Engineering a nanobody against a UPF0235 protein

A tryptophan, the only one in the target sequence, lies on a strand within the site considered here, in the company of lysines, aliphatic side chains and a helix bearing histidine and arginine. The target is the UPF0235 protein DCL60_01710 from an Armatimonadota bacterium, possibly one domain of it, and the binder is a nanobody. All structures and binding effects described here are computed predictions, not experimental measurements.

Target sequence: MVVSGMSDSVKLKVRVNPRSSVNRVTGWQGGTLSVKLTAPPVEGAANKACIEFLAKVLGVKKSQLVLLSGTTSREKIFQVDGLSHEELRRRINSAC

Starting nanobody: QVQLVESGGGLVQAGGSLRLSCAASGNVFSDKLVGWYRQTPGSQRELVATIFDSNSNYAGNTNYVDSVKGRFTISGDNAKNTVYLQMSSLKPEDTAVYYCNLSSVVPPTRDYYDYWGQGTQVTVSS

A model of the two together, with the target as the first chain:
């Protein structure tokens, strides 16, 4: 029986600021990670760009990120597979 | 400490309906992500639907996978500490164990948690 996704999954809330000059993690605002993306605020483009950028920042594959909430919203919640919450926080803080 | 109990599963014929319930022990659904997931033997757990309750406001904060859109509805009742999954137009491929998940998001704060129920079986016969 495979249960690996349960023990190694965490949820990350992100606020996306599209049409920025760069892709960048700008920091935490309460429990929400603020990011800038160059992608336009078109649903598919912004979601794809957000996944690609977060995968790079976190050092995970795109397949380890699942959009759980916020398909049409600037506030998105992702499931991140393969990292503990402490390790995810560490990697994010290194990118700030 | 939070315990989640799923109920409402069972055997139903294709085209039928079921309502799953996820009841929490304690006052926990505000500002939390609740998800329904399902799993068949030999597969990983897959997302079905989510709801995020921002300060007792459920409106506009739902998400569904494409395979269940228009057939399943997730909703919540904070007074009962319960989240529901209304399943309609059920198909044999919906057969699975359904799990409820309650999670905070990863914050800089100390109040992170991630709870799973024990699951409830849904079987859809053709």
């Amino acid at each position: 029986m495979v249960v690996s996704g349960m023990s190694d999954s965490v949820k990350l809330k992100v606020r996306v600021n599209p049409r920025s000059s760069v892709n960048r993690v700008t920091g935490w605002q309460g429990g929400t990670l603020s990011v800038k993306l160059t992608a336009p605020p078109v649903e598919g483009a912004a979601n794809k760009a957000c996944i690609e950028f977060l995968a790079k920042v976190l050092g995970v594959k795109k397949s380890q990120l699942v959009l759980l909430s916020g398909t049409t919203s600037r506030e998105k919640i992702f499931q991140v597979d393969g990292l503990s919450h402490e390790e995810l926080r560490r990697r994010i803080n290194s990118a700030c | 400490q939070v315990q989640l109990v799923e109920s409402g599963g069972g055997l139903v014929q294709a085209g039928g309906s079921l309502r799953l319930s996820c009841a929490a022990s304690g006052n926990v659904f505000s500002d939390k992500l609740v998800g329904w997931y399902r799993q068949t033997p030999g597969s990983q757990r897959e997302l079905v639907a989510t709801i995020f309750d921002s300060n007792s406001n459920y409106a506009g904060n739902t998400n569904y996978v494409d395979s269940v859109k228009g057939r399943f509805t997730i909703s919540g009742d904070n007074a009962k500490n319960t989240v529901y999954l209304q399943m309609s137009s059920l198909k044999p491929e919906d057969t699975a164990v359904y799990y409820c998940n309650l999670s905070s998001v990863v914050p800089p704060t100390r109040d992170y948690y991630d709870y799973w129920g024990q699951g409830t079986q849904v079987t859809v016969s053709s």

Residues are numbered sequentially along each chain, without an antibody numbering scheme. In the starting model, binder residues L33, L47, T50, F52 and N63 cover a strand surface around target L68 and I77. CDR3 runs alongside target K11 and reaches target W28 and the helix residue H85. Each step edits the reference, meaning the best design so far, and is compared with it.

With S104E + P107D in CDR3, predicted binding is unchanged. The glutamate, like the serine, only grazes target K11. The aspartate settles against target G31, while binder P108 loses contact with target G30. Neither acid forms a salt bridge, although target K11 and R89 are nearby. The starting design remains the reference.

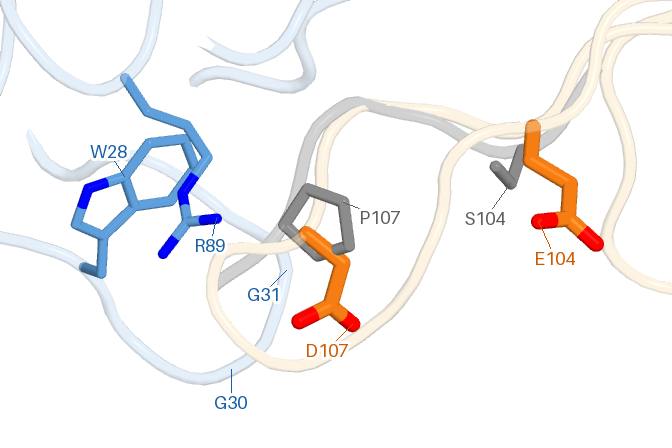
S104E + P107D with target W28, G30, G31 and R89; in the close-ups, old side chains are gray, new ones orange and target residues blue. Only one of the repeated predictions is pictured each time, with dashes for its possible hydrogen bonds; the description keeps to bonds found in a majority of the models.

V105E + V106I also leaves predicted affinity about where it was. E105 trades packing on target K11, K13 and I77 for a salt bridge with K13. V106 had a backbone hydrogen bond with target K11 and touched H85, whereas I106 has no stable contact. The binder shifts, bringing its R110 against target G30 and G31 but also near the like charge of R89. Gains and losses may cancel, and neither edit is kept.

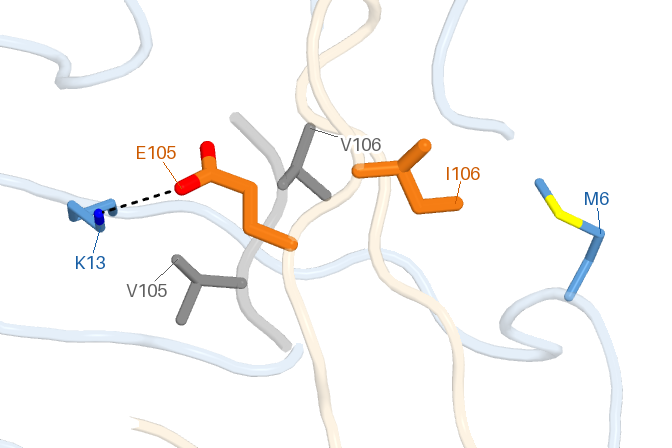
V106I + V105E with target M6 and K13, the old binder superimposed on the new pose.

V106L alone is predicted to strengthen binding. Leucine retains the backbone hydrogen bond with target K11 and the contact with H85, and extends to V10, L12, W28, L88 and R89. These residues outline a largely hydrophobic pocket between the strands and the helix, which the longer side chain probably fills better than valine. The backbone of binder R110 also gains a hydrogen bond to target R89. This design becomes the reference.

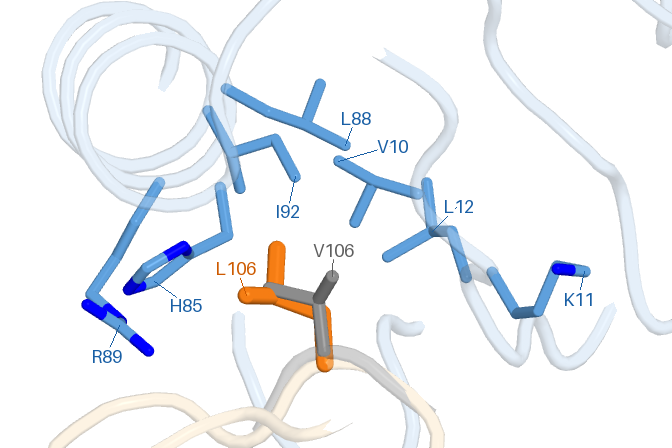
V106L with target V10, K11, L12, H85, L88, R89 and I92.

On introducing Y112H, further along CDR3, the modelled interface deteriorates. The tyrosine packs on target V10 and H85 and hydrogen-bonds to the backbone of K11; the shorter histidine keeps only the H85 contact. Hydrogen bonds from binder Y37 to target Q79 and from binder N101 to target K11 also disappear. The edit is discarded.

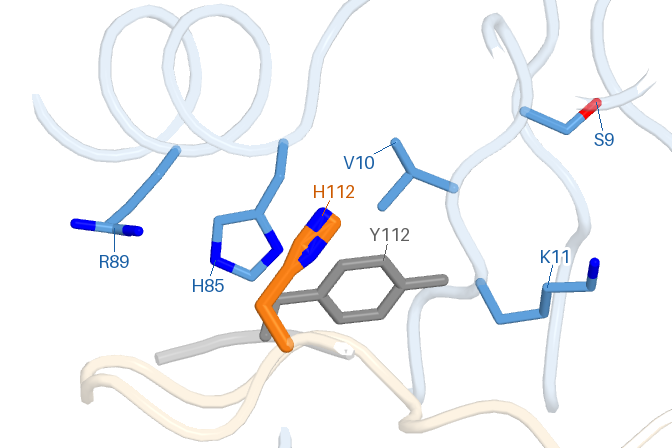
Y112H with target S9, V10, K11, H85 and R89.

Y112I likewise reduces predicted binding. Isoleucine has no hydroxyl to offer the target backbone and touches only H85. The bonds from binder Y37 and N101 are lost again, and L106 leaves target W28. New contacts, including a hydrogen bond from binder S103 to target K11, apparently fail to compensate in this setting, so the reference keeps its tyrosine.

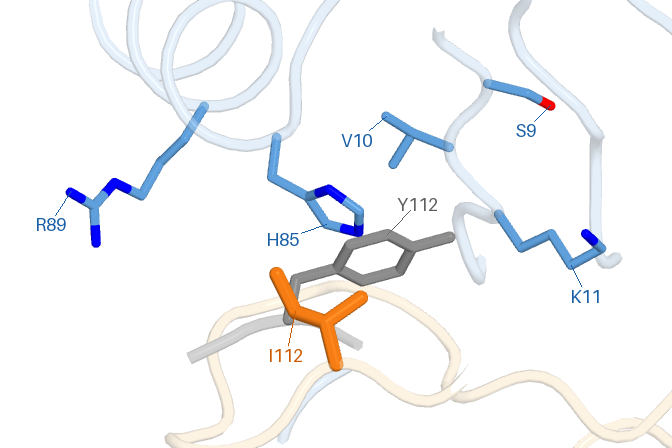
Y112I with target S9, V10, K11, H85 and R89.

Predicted affinity increases with P107T, next to the pocket leucine. Proline and threonine both make a backbone hydrogen bond to target R89, so the contacts do not explain the gain. Removing the proline ring may let the loop sit more comfortably, but that is conjecture. T107 joins L106 in the reference.

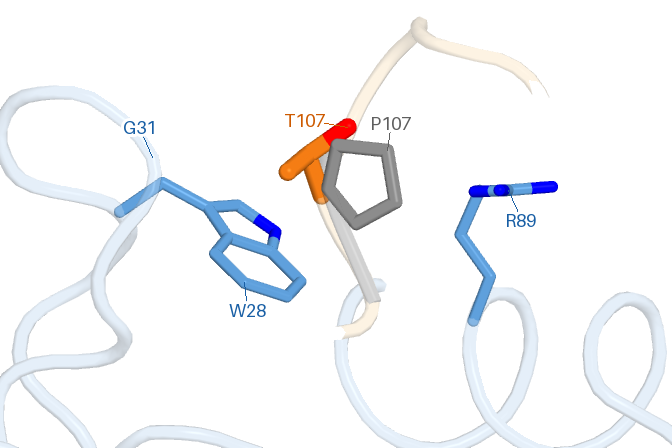
P107T with target W28, G31 and R89.

With L106G, predicted affinity decreases sharply. Glycine gives up all of the leucine's packing in the pocket, along with the backbone hydrogen bond to target K11, and merely brushes K11, K13 and G31. An empty pocket and a more flexible loop are the likely costs, which a new backbone bond from binder T107 to target H85 does not offset. Leucine stays.

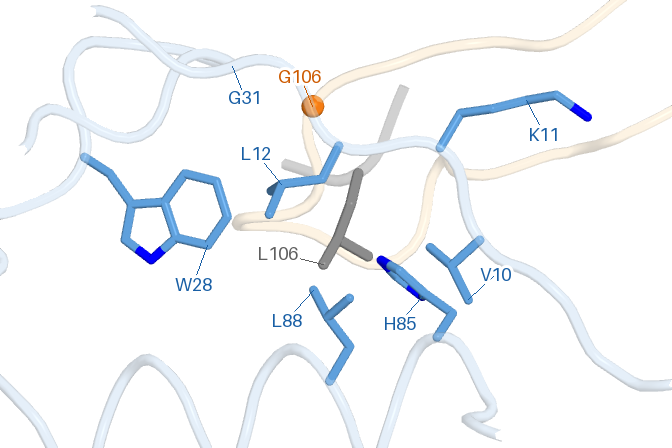
L106G with target V10, K11, L12, W28, G31, H85 and L88.

The pair Y112P + D114E improves the modelled interface. Proline keeps only the tyrosine's contact with target H85, while the longer glutamate preserves the aspartate's salt bridge with target K11. Around them, binder D111 gains a hydrogen bond to target H85, S103 gains one to K11, and F52 packs on K13. The bonds from binder Y37 and N101 vanish, as does the packing of L47 on target L68.

Many of these losses also accompanied histidine and isoleucine at 112, so they cannot by themselves decide the outcome. The new arrangement around target K11 and H85 may outweigh them, but the two edits cannot be credited separately. Both enter the reference.

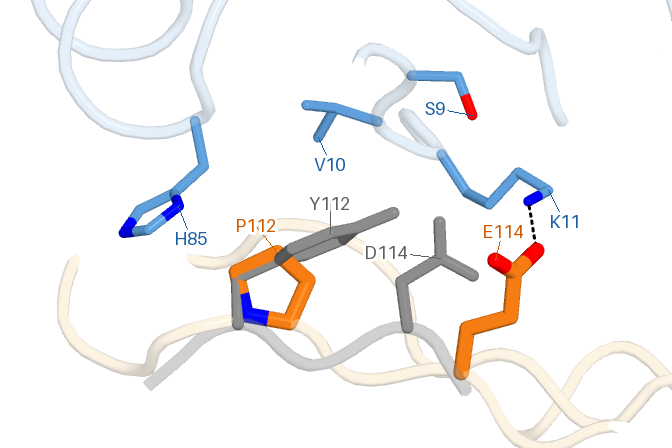
Y112P + D114E with target S9, V10, K11 and H85.

L106V + T107P, which restores both starting residues, is predicted to weaken binding greatly. Valine holds the backbone bond with target K11 and touches V10 and H85, but falls short of W28, L88 and R89. Proline loses the threonine's packing on target G31 and its backbone bond to R89. The result agrees with the earlier separate gains at these positions, and the reference stands.

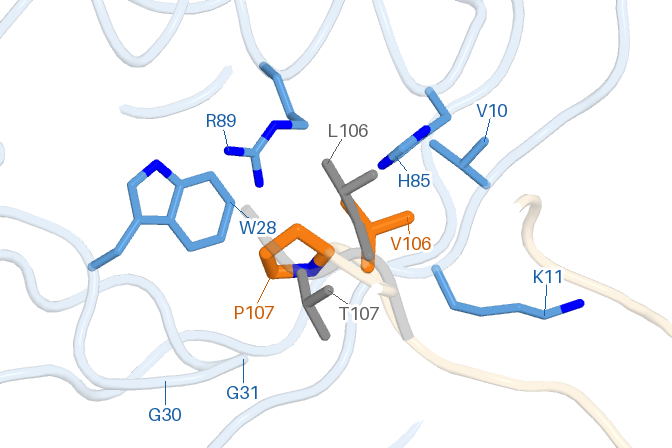
L106V + T107P with target V10, K11, W28, G30, G31, H85 and R89.

Predicted binding is reduced by S103N + R110K. Asparagine, like serine, packs against target K11 and hydrogen-bonds to it, and lysine keeps the arginine's backbone bond to target R89. The contacts therefore offer no explanation, and either edit could be responsible. Neither is retained.

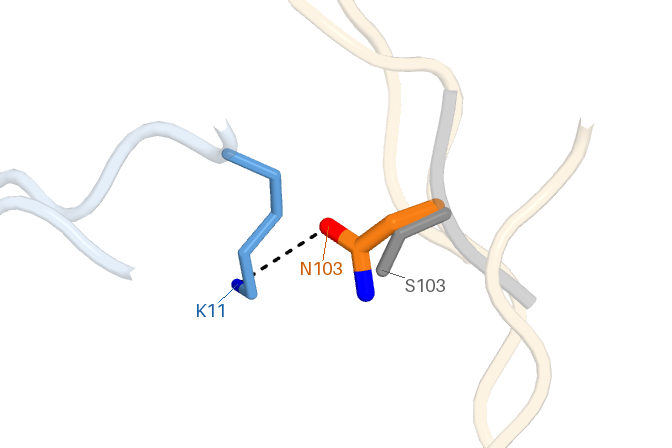
S103N with target K11.

F52M + D111K, in CDR2 and CDR3 respectively, lowers predicted affinity. The phenylalanine ring spans target K13 and I77, whereas methionine touches only I77. Lysine stays against target H85 but loses the aspartate's hydrogen bond, and binder S103 loses its bond to target K11. Weaker packing and a positive charge near a helix carrying R89 are both plausible causes. The pair is dropped.

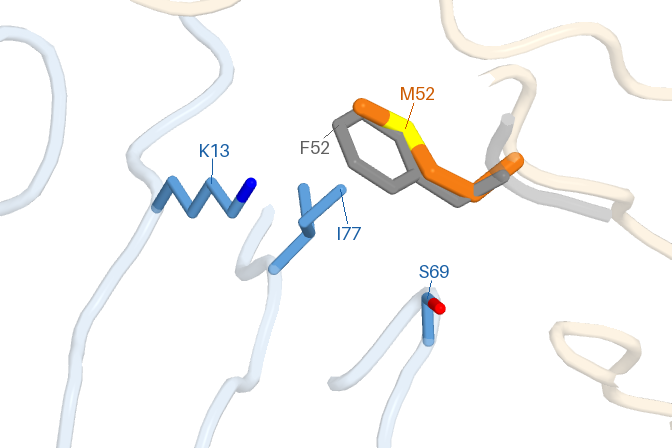
F52M with target K13, S69 and I77.

T109K makes no appreciable difference to predicted binding. Both side chains lie at the fringe of the interface, scarcely meeting target R89, which probably explains why the added charge is tolerated. The reference keeps threonine.

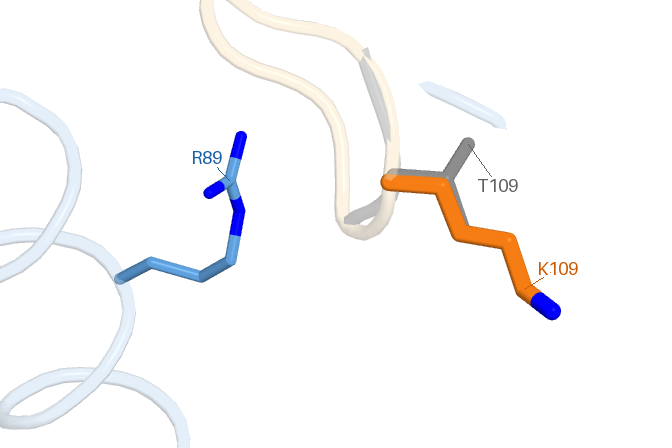
T109K with target R89.

After V105I, the modelled interface is about as good as before. Isoleucine still rests on target K13 and I77 and exchanges K11 for L12. Its neighbors slip a little, with binder L106 leaving target R89 and T107 leaving G31. The extra carbon brings no net benefit and is not adopted.

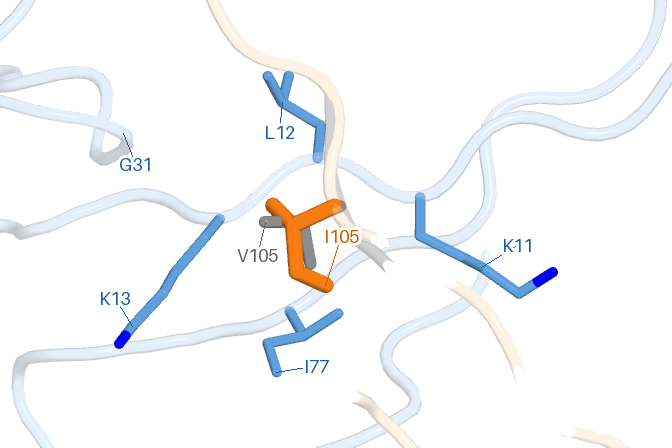
V105I with target K11, L12, K13, G31 and I77.

Predicted affinity is similarly unchanged by V105F. The ring packs on target K11, K13 and I77, just as valine does. This position seems to face an open surface that accepts extra bulk without rewarding it, unlike the pocket next door. Valine remains.

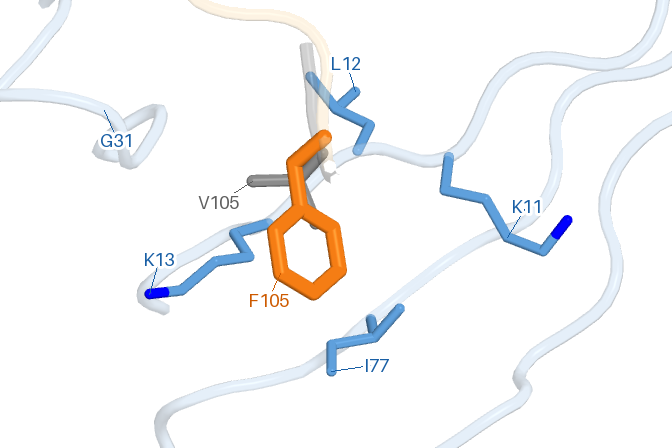
V105F with target K11, L12, K13, G31 and I77.

With T107N + D111Y, the modelled interface deteriorates markedly. Asparagine keeps the backbone bond to target R89 but loses the packing on G31. Tyrosine lies against target H85 without the aspartate's hydrogen bond, and binder L106 gains contact with target L12. Both substitutions at 111 thus lose the same bond in designs that fare worse, which suggests that it matters, although each came with another edit. The reference is kept.

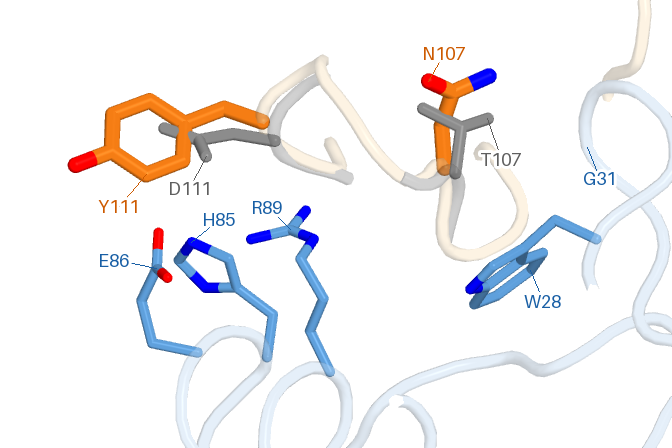
T107N + D111Y with target W28, G31, H85, E86 and R89.

P112A leaves predicted binding essentially unchanged. Packing on target H85 gives way to a backbone hydrogen bond with the same residue. Binder V105 gains contact with target L12, while T50 and N63 stop packing on L68 and L106 leaves W28. The proline ring appears dispensable when E114 is present, but alanine offers no advantage and is not carried forward.

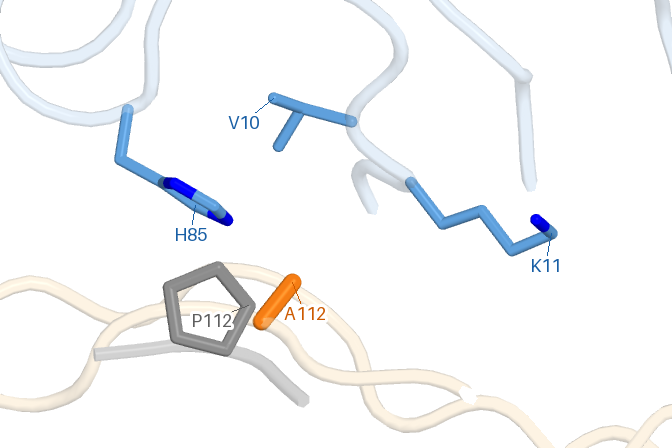
P112A with target V10, K11 and H85.

The best design overall carries V106L + P107T + Y112P + D114E, all in CDR3. Its predicted binding is greatly improved over the start, and its interface is modelled with confidence.

Final nanobody: QVQLVESGGGLVQAGGSLRLSCAASGNVFSDKLVGWYRQTPGSQRELVATIFDSNSNYAGNTNYVDSVKGRFTISGDNAKNTVYLQMSSLKPEDTAVYYCNLSSVLTPTRDPYEYWGQGTQVTVSS

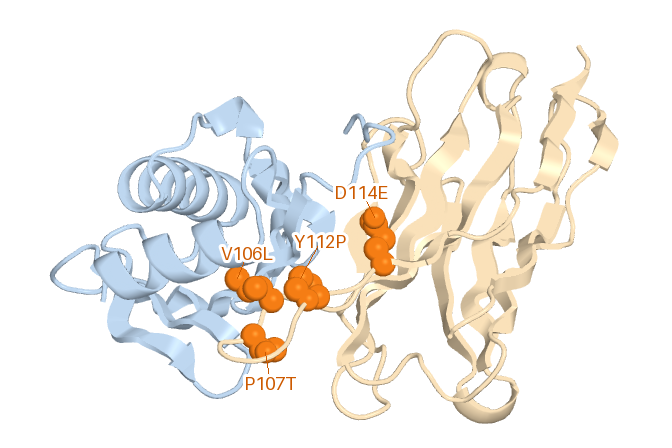
The final complex, with the target pale blue, the binder pale orange and the side chains that differ from the start as orange spheres.

Above all, the predictions favor filling the pocket formed by target V10, W28, H85, L88 and R89 with leucine at binder position 106, whose backbone pairs with target K11. Threonine is preferred to proline at 107, in a stretch of loop whose backbone hydrogen-bonds to target R89. Target K11 is best served by a small hydrogen-bonding residue at 103 and an acid at 114, and target H85 by aspartate at 111 beside a compact proline or alanine at 112, although these preferences rest largely on paired edits.

On the strand surface, the favored design keeps binder F52 against target K13 and I77, with L33, T50 and N63 around target L68. Position 105 accepts hydrophobic side chains of several sizes, and 109 tolerates lysine. The predictions argue against shrinking residue 106, replacing Y112 with histidine or isoleucine alone, and making the paired changes that remove D111 or replace S103 and R110, however conservative the latter look.